The target is an EthD domain-containing protein from Actinomycetes.

Target sequence: MSYKIVAFLAKREGLSMEDFVDYYENRHVPLVLGLPETPNSYVRNYIEPSGDDIEFDVISELRFDDEGAYKRWIAAMFAPNSGIPEDEDQFLDRRRTRSHVVRECPISSVQ

Starting binder sequence: QPGYYKAKDLTKKEVKKLIKDVKELKEKLAKKLGREVKTKQTFKGDSYYLYLYDDKGEGLAFLRVTKDGDKYFVELYSSFNLNQ

Co-folded model of the target and the binder:
Amino acid sequence: MSYKIVAFLAKREGLSMEDFVDYYENRHVPLVLGLPETPNSYVRNYIEPSGDDIEFDVISELRFDDEGAYKRWIAAMFAPNSGIPEDEDQFLDRRRTRSHVVRECPISSVQ
Amino acid sequence: QPGYYKAKDLTKKEVKKLIKDVKELKEKLAKKLGREVKTKQTFKGDSYYLYLYDDKGEGLAFLRVTKDGDKYFVELYSSFNLNQ
């Protein structure tokens, strides 16, 4: 049906959660959506404070029509004039960032 | 193999070798593709960025090197097999 990525992102050291959310929503997301290839769905799940150590600050879900669309998006992200890698360094701790291709298993439907 | 690769705790010597190897891909890729391959490199903050791209501006390879104390963290993207 679709091609799904789940990314686990950590905020840059010294950045407040409020400033992290503001940057991601108002600077980074518009930059990503300005690329020639974009996800069909892009959901940021900001992790609520719990008092425990936080490994990640946000879990982002991205959907594409297929693997080809995802690969074209990755290539657009790393094109020399995209600005995306440089923008990531403004608010992300890249050492603690993880992403995975996932197989989504919703409530069953007829196969 | 094409894809996206990360490595941590690289030495300065290893990073210099990696940068040189990626820059040398320019000539190999130009010959393989039959068209011009360009490079762009920039520094911003603690990071060095190296792009290889074709005459249409499409990305072929990308290297980001970030200093982490006396060691380095690297991220490498490639749209082709690097182990040729």

Every structure and binding outcome here is a computed prediction, and none has been measured.

## Variant 1

Weaker or stronger: the binder with Tyr49→Lys and Tyr53→Met?

Result: Neither, by prediction, so the starting design remains the incumbent, the best so far. Both positions lie on binder strand 3. Lys49 still rests against target Pro85 and Glu86, and trades the tyrosine's hydrogen bond to target Asp89 for a salt bridge. Met53 covers target Pro80 as tyrosine did. Each replacement seems able to do its predecessor's job.

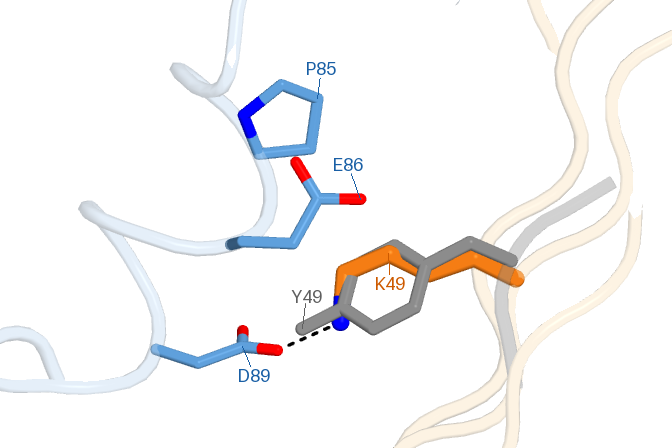
Tyr49→Lys beside target Pro85, Glu86 and Asp89, with the old side chain gray, the new one orange and target residues blue. Only one of the repeated predictions is pictured each time, with dashes for its possible hydrogen bonds; the description keeps to bonds found in a majority of the models.

## Variant 2

Does Gly57→Asn bring about stronger binding than the incumbent's?

Result: No; predicted binding is about the same. This loop glycine only grazes target Ala79 and Pro80. Asparagine settles against Pro80, but a polar amide may gain little from a nonpolar ring.

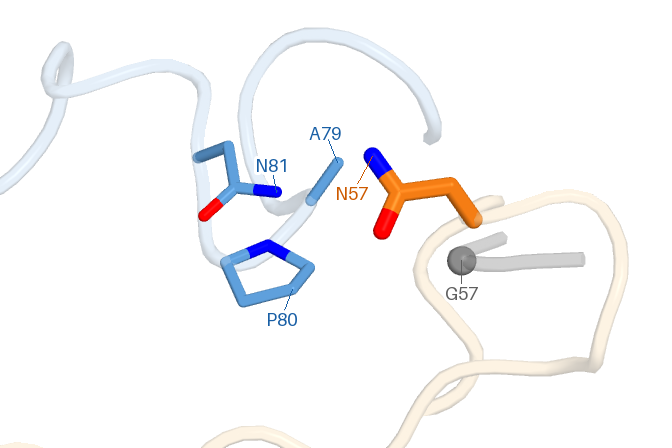
Gly57→Asn with target Ala79, Pro80 and Asn81.

## Variant 3

Does the Lys44→Gln variant bind more tightly or more loosely than the incumbent?

Result: More tightly, in the model, and it becomes the incumbent. On binder strand 2, the lysine hardly reaches target Glu86 and Gln90. Glutamine lies against Glu86 and hydrogen-bonds to its backbone. A well-placed neutral amide apparently serves better than a positive charge with no close partner.

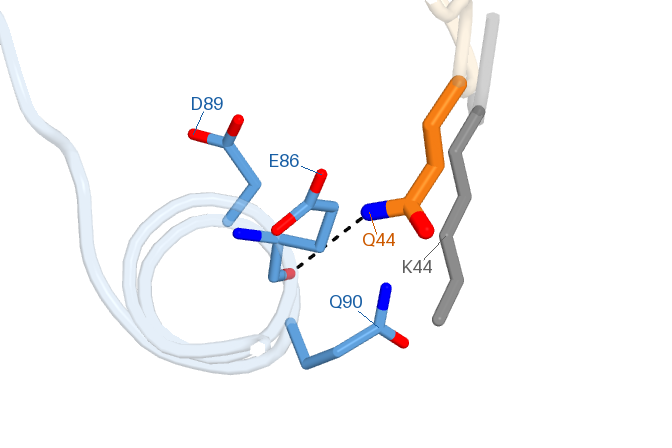
Lys44→Gln with target Glu86, Asp89 and Gln90.

## Variant 4

Is Lys56→Glu deleterious to binding?

Result: No, it is predicted to be neutral, and the incumbent stays. Neither side chain at this loop position keeps in contact with the target, which probably explains why reversing the charge matters so little.

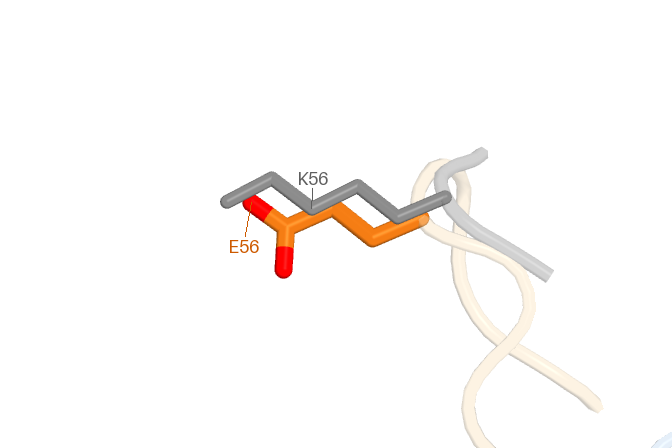
Lys56→Glu, with no target residue close enough to draw.

## Variant 5

Weaker or stronger: the binder with Tyr77→Trp?

Result: Stronger, by prediction, and Trp77 is carried forward. From binder strand 5, tyrosine packs against Ile74 and Phe78 on a target helix. The larger indole ring also reaches target Ala75. Fuller coverage of this hydrophobic patch seems to outweigh the loss of hydrogen bonds from binder Tyr4 to target Arg94 and from binder Lys6 to the backbone of target Thr97.

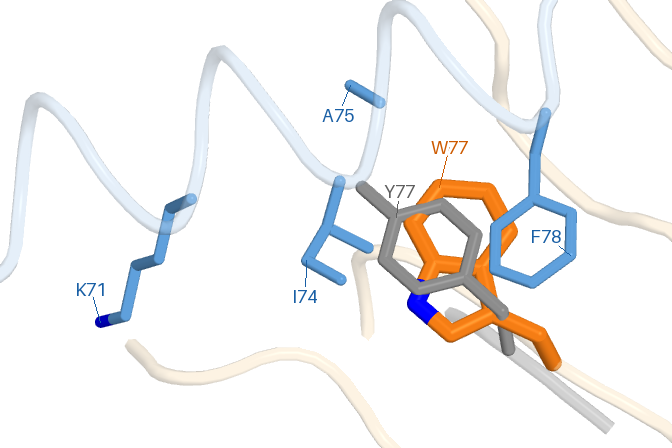
Tyr77→Trp with target Lys71, Ile74, Ala75 and Phe78.

## Variant 6

Does Lys40→Thr strengthen binding?

Result: No, predicted binding weakens sharply. Lysine reaches from binder strand 2 to a target loop, lying along Pro80 and hydrogen-bonding to its backbone and to Asn81. Threonine loses all of this, presumably because it is too short to span the gap.

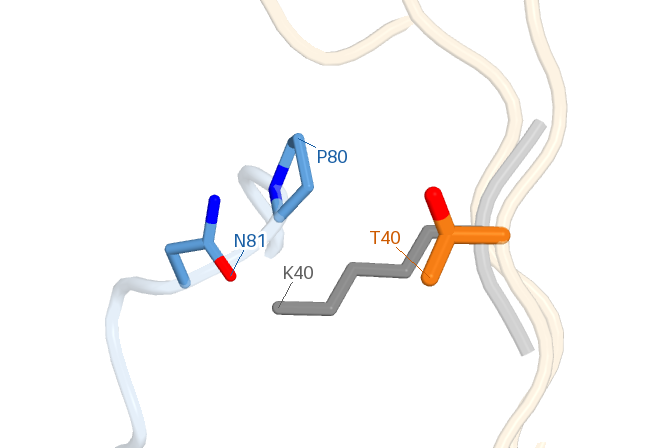
Lys40→Thr with target Pro80 and Asn81.

## Variant 7

With Gln44→Glu and Phe62→Trp, does the binder hold the target more tightly or more loosely?

Result: Far more loosely, in the model. Glu44 gives up the hydrogen bond to the backbone of target Glu86 and sets a negative charge beside that acidic residue. On strand 4, Trp62 touches target Phe78 and Pro85 as phenylalanine did, while binder Tyr49 and Arg64 lose their bonds to target Asp89. Repulsion or crowding could be responsible, and the mutations are not tested separately.

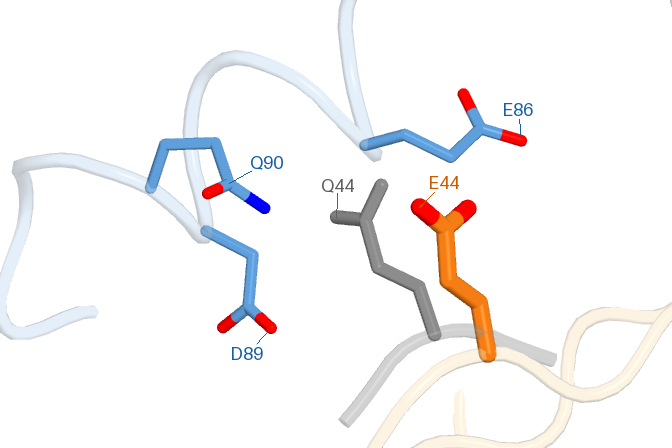
Gln44→Glu with target Glu86, Asp89 and Gln90.

## Variant 8

Are Gln1→Asp and Gly59→Ala together deleterious to binding?

Result: No; the pair is predicted to be advantageous, and both join the incumbent. At the binder's N-terminus, Asp1 drops the backbone hydrogen bond that Gln1 made to target Lys71. Loop residue Gly59 only skims the target, whereas alanine's methyl group nestles against target Ala75 and Phe78. Binder Tyr4 and Lys6 also regain their hydrogen bonds. The added hydrophobic packing is a plausible cause, though neither mutation is tried alone.

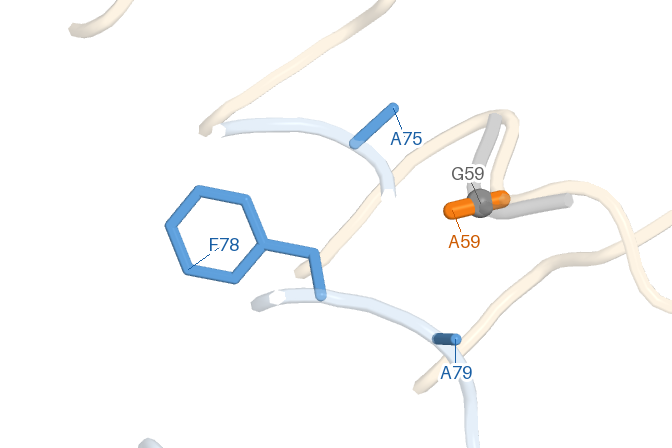
Gly59→Ala with target Ala75, Phe78 and Ala79.

## Variant 9

Weaker or stronger: the binder with Tyr53→Phe?

Result: Neither, by prediction, and Tyr53 stays. Both rings sit against target Pro80, so the hydroxyl appears dispensable.

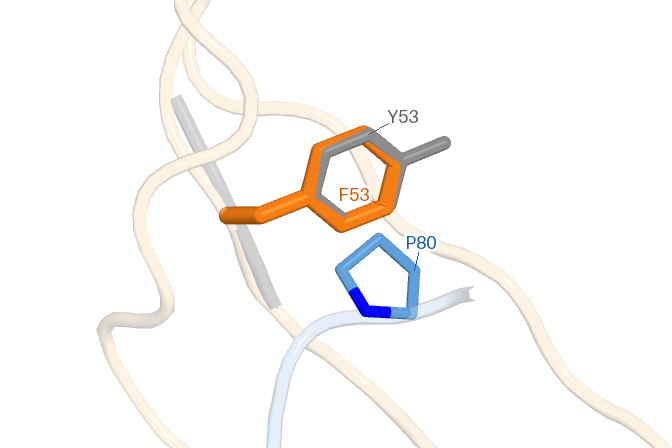
Tyr53→Phe with target Pro80.

## Variant 10

Does Trp77→Phe bring about stronger binding?

Result: No, modelled binding is much weaker. Phenylalanine keeps target Ile74 and Phe78 but, like the earlier tyrosine in this position, falls short of Ala75. Binder Thr42 also loses its hydrogen bond to target Glu86. A single ring seems too small to cover this patch well.

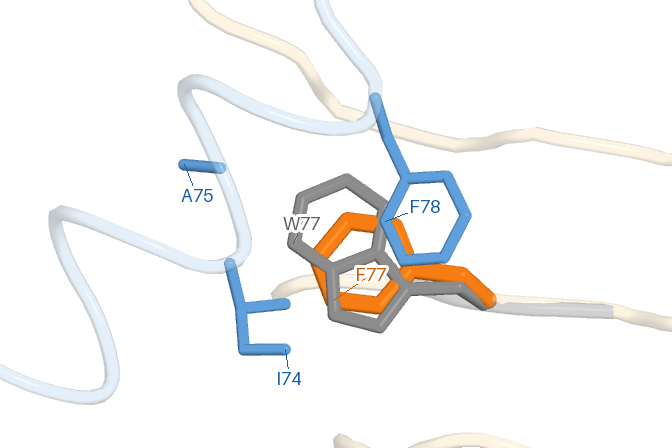
Trp77→Phe with target Ile74, Ala75 and Phe78.

## Variant 11

Does the Gly3→Asp variant bind more tightly or more loosely?

Result: Neither; it is expected to bind about as well, and is not kept. This strand 1 position makes no lasting target contact with either residue. Nearby, binder Asp9 gains a salt bridge to target Arg95 while binder Tyr4 and Lys6 lose hydrogen bonds, with no clear net effect.

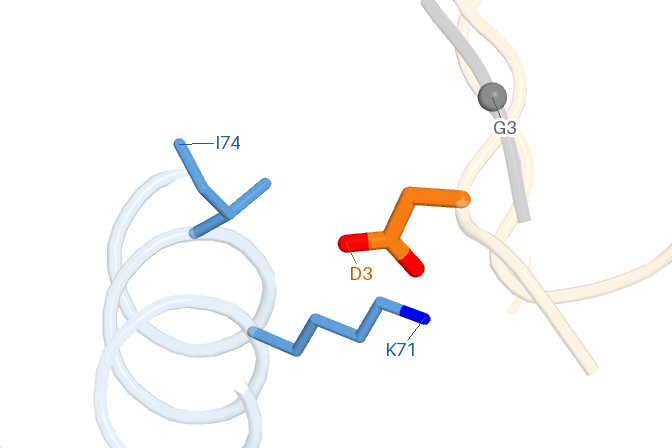
Gly3→Asp with target Lys71 and Ile74.

## Variant 12

Is Tyr5→Trp deleterious to binding?

Result: No, it is neutral in the model, and Tyr5 stays. Neither ring engages the target from this spot on strand 1, so the extra bulk has nothing to cover. Neighboring binder Tyr4 slips off target Phe78 at no evident cost.

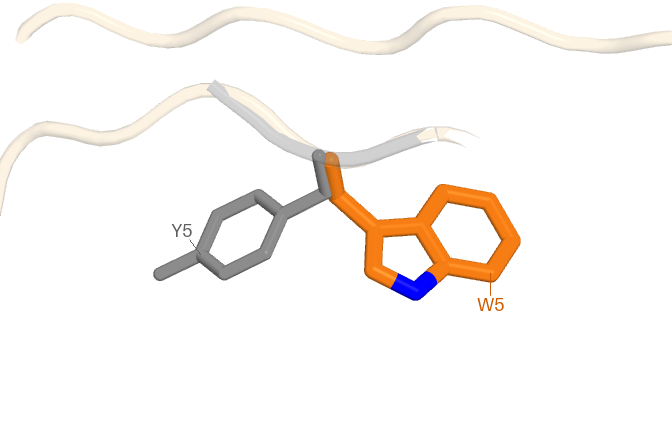
Tyr5→Trp, with no target residue close enough to draw.

## Variant 13

Weaker or stronger: the binder with Ser47→Trp and Glu75→Lys?

Result: Much weaker, by prediction. On strand 3, serine's hydrogen bond to target Asp89 gives way to a bulky ring pressed against that acid. On strand 5, the salt bridge from Glu75 to target Arg94 becomes a meeting of positive charges. Both changes look unfavorable, and their shares cannot be separated.

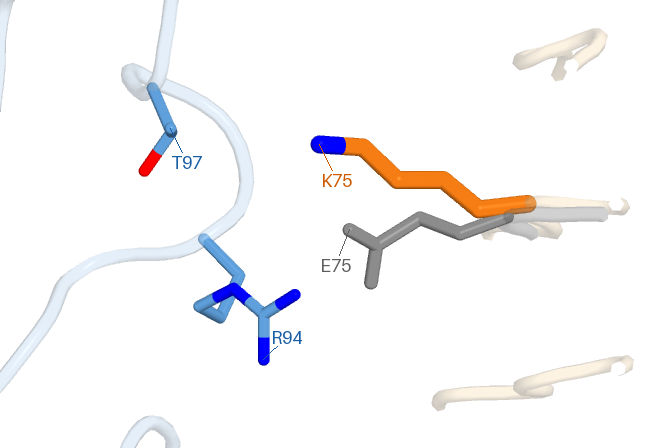
Glu75→Lys with target Arg94 and Thr97.

## Variant 14

Do Gln41→Glu and Phe80→Tyr bring about stronger binding?

Result: No; predicted binding roughly matches that of the incumbent, which stays. Binder positions 41, on strand 2, and 80, in a loop, have no steady hold on the target before or after, so a new charge and hydroxyl there probably go unnoticed.

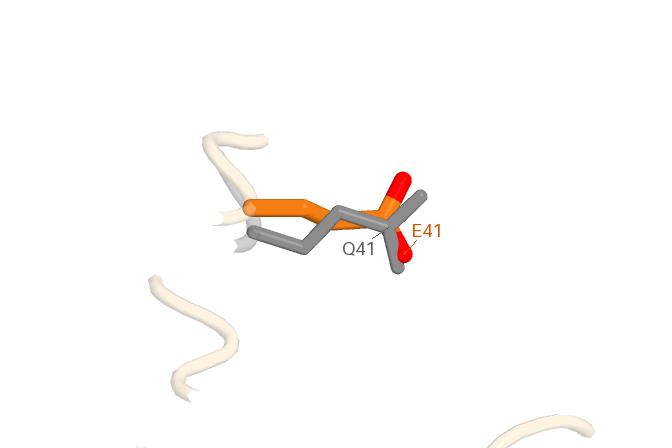
Gln41→Glu, with no target residue close enough to draw.

## Variant 15

Does the Tyr53→Ile variant bind more tightly or more loosely?

Result: Far more loosely, in the model. Isoleucine still touches target Pro80, but binder Lys40 stops packing there, binder Tyr51 leaves target Phe78, and binder Thr42 loses its bond to target Glu86. Phenylalanine is tolerated here, as is methionine in a double mutant, so isoleucine's shorter, β-branched shape may be what unsettles its neighbors.

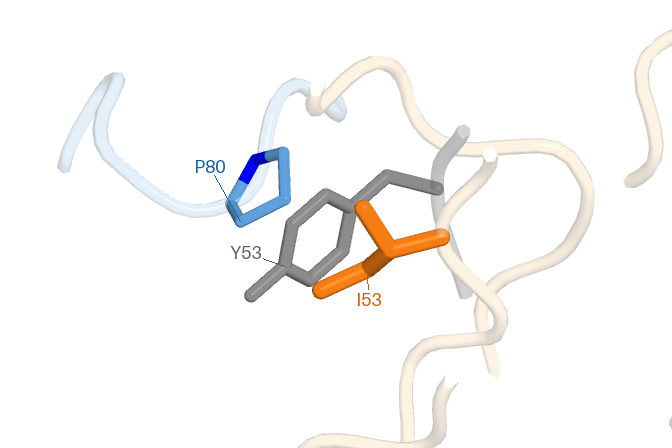
Tyr53→Ile with target Pro80.

## Variant 16

Is Glu75→Pro deleterious to binding?

Result: Yes, strongly so by prediction. The salt bridge to target Arg94 disappears, as it does with lysine here, and proline makes no stable contact in its place. Proline also lacks a backbone NH and may distort strand 5, so the lost charge need not be the whole explanation.

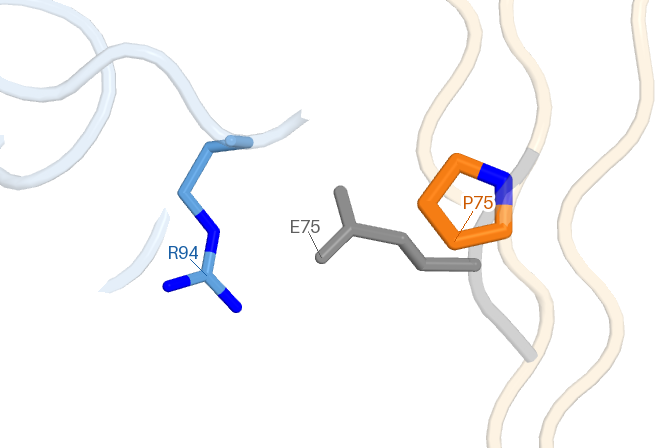
Glu75→Pro with target Arg94.

## Variant 17

Weaker or stronger: the binder with Asp1→Gln and Trp77→Phe?

Result: Much weaker, by prediction. The restored Gln1 merely brushes target Glu67, and Phe77 again misses target Ala75. Trp77→Phe alone causes a large computed loss, so it is probably enough to explain this one.

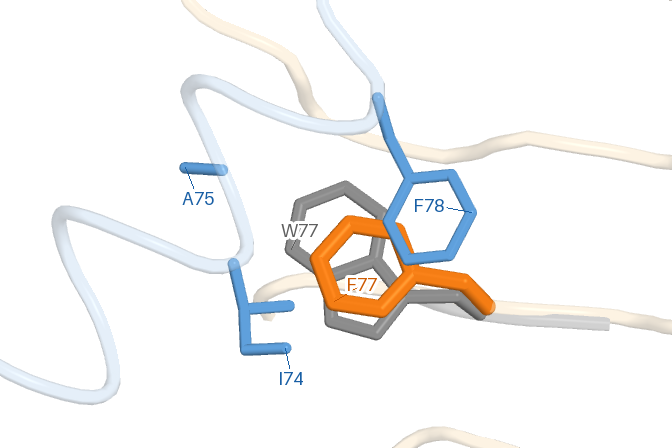
Trp77→Phe with target Ile74, Ala75 and Phe78.

## Variant 18

Do Tyr5→Trp and Tyr53→Phe together strengthen binding?

Result: No; modelled binding is about level with the incumbent's, and neither is kept. Trp5 stays clear of the target and Phe53 preserves the packing on target Pro80, just as each does alone.

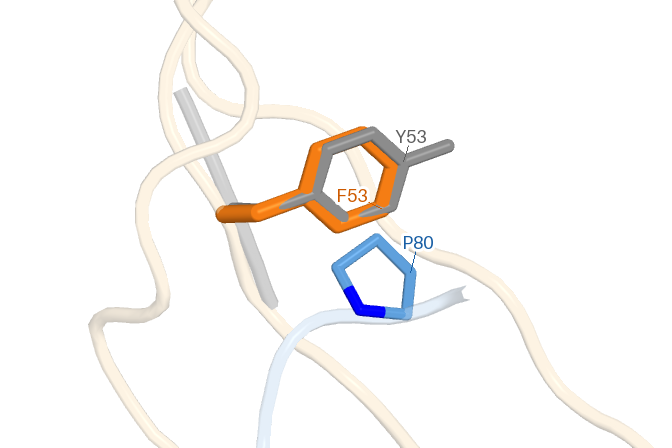
Tyr53→Phe with target Pro80.

## Variant 19

Does the Tyr51→Phe variant bind more tightly or more loosely?

Result: More loosely, in the model. The ring on strand 3 still packs against target Phe78, Ala79, Pro80 and Pro85, but without the hydroxyl it cannot hydrogen-bond to target Glu86. Binder Thr42 loses its bond to that glutamate too. Unlike the hydroxyl of binder Tyr53, this one has a partner, which likely explains why it matters.

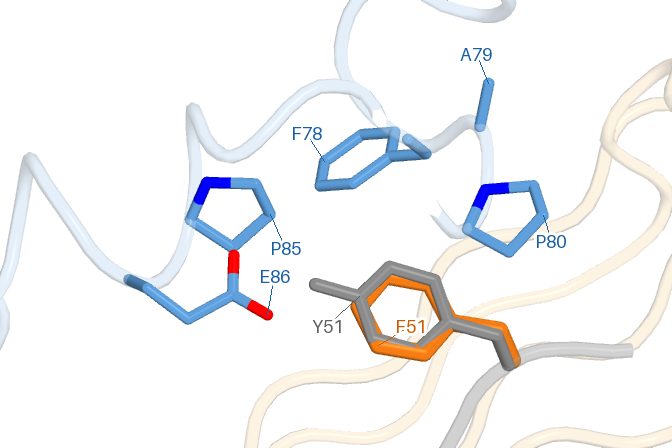
Tyr51→Phe with target Phe78, Ala79, Pro80, Pro85 and Glu86.

## Which design is best overall?

Variant 8 is, carrying Gln1→Asp, Lys44→Gln, Gly59→Ala and Tyr77→Trp. It is predicted to bind far better than the starting design, and its interface is modelled with confidence.

Final binder sequence: DPGYYKAKDLTKKEVKKLIKDVKELKEKLAKKLGREVKTKQTFQGDSYYLYLYDDKGEALAFLRVTKDGDKYFVELWSSFNLNQ

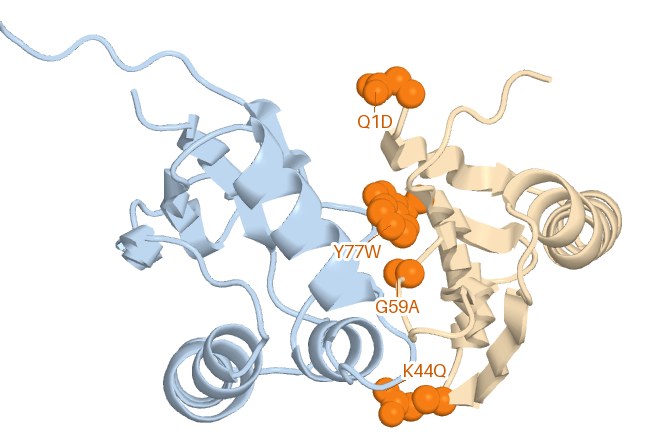
The final complex, with the target pale blue, the binder pale orange and side chains that differ from the start as orange spheres.

## What does this target want from a binder?

The predictions favor close hydrophobic coverage of target Ile74, Ala75 and Phe78. Tryptophan is the best residue tried at binder position 77, with Ala59 and Phe62 packing on the same helix, although their separate contributions are unknown.

At target Pro80 and Asn81, they favor the long, hydrogen-bonding binder Lys40, with tyrosine or phenylalanine at binder position 53.

Around acidic target Glu86 and Asp89, they favor hydrogen-bond donors: binder Tyr51 with its hydroxyl and the neutral Gln44, accompanied by Thr42, Ser47 and Tyr49. Binder Arg64, never mutated, forms salt bridges with target Glu88 and Asp89.

Basic target Arg94 and Arg95 are met by acids, binder Glu75 and the untested Asp68, with binder Phe73 packing against both arginines.

The predictions argue against shrinking binder residue 40 or 77, placing isoleucine at 53 or proline at 75, and removing the hydroxyl at 51. Like charges facing target Glu86 or Arg94 also look best avoided, though that evidence comes from double mutants. Changes at binder positions 3, 5, 41, 56 and 80, which stay clear of the target, make little predicted difference.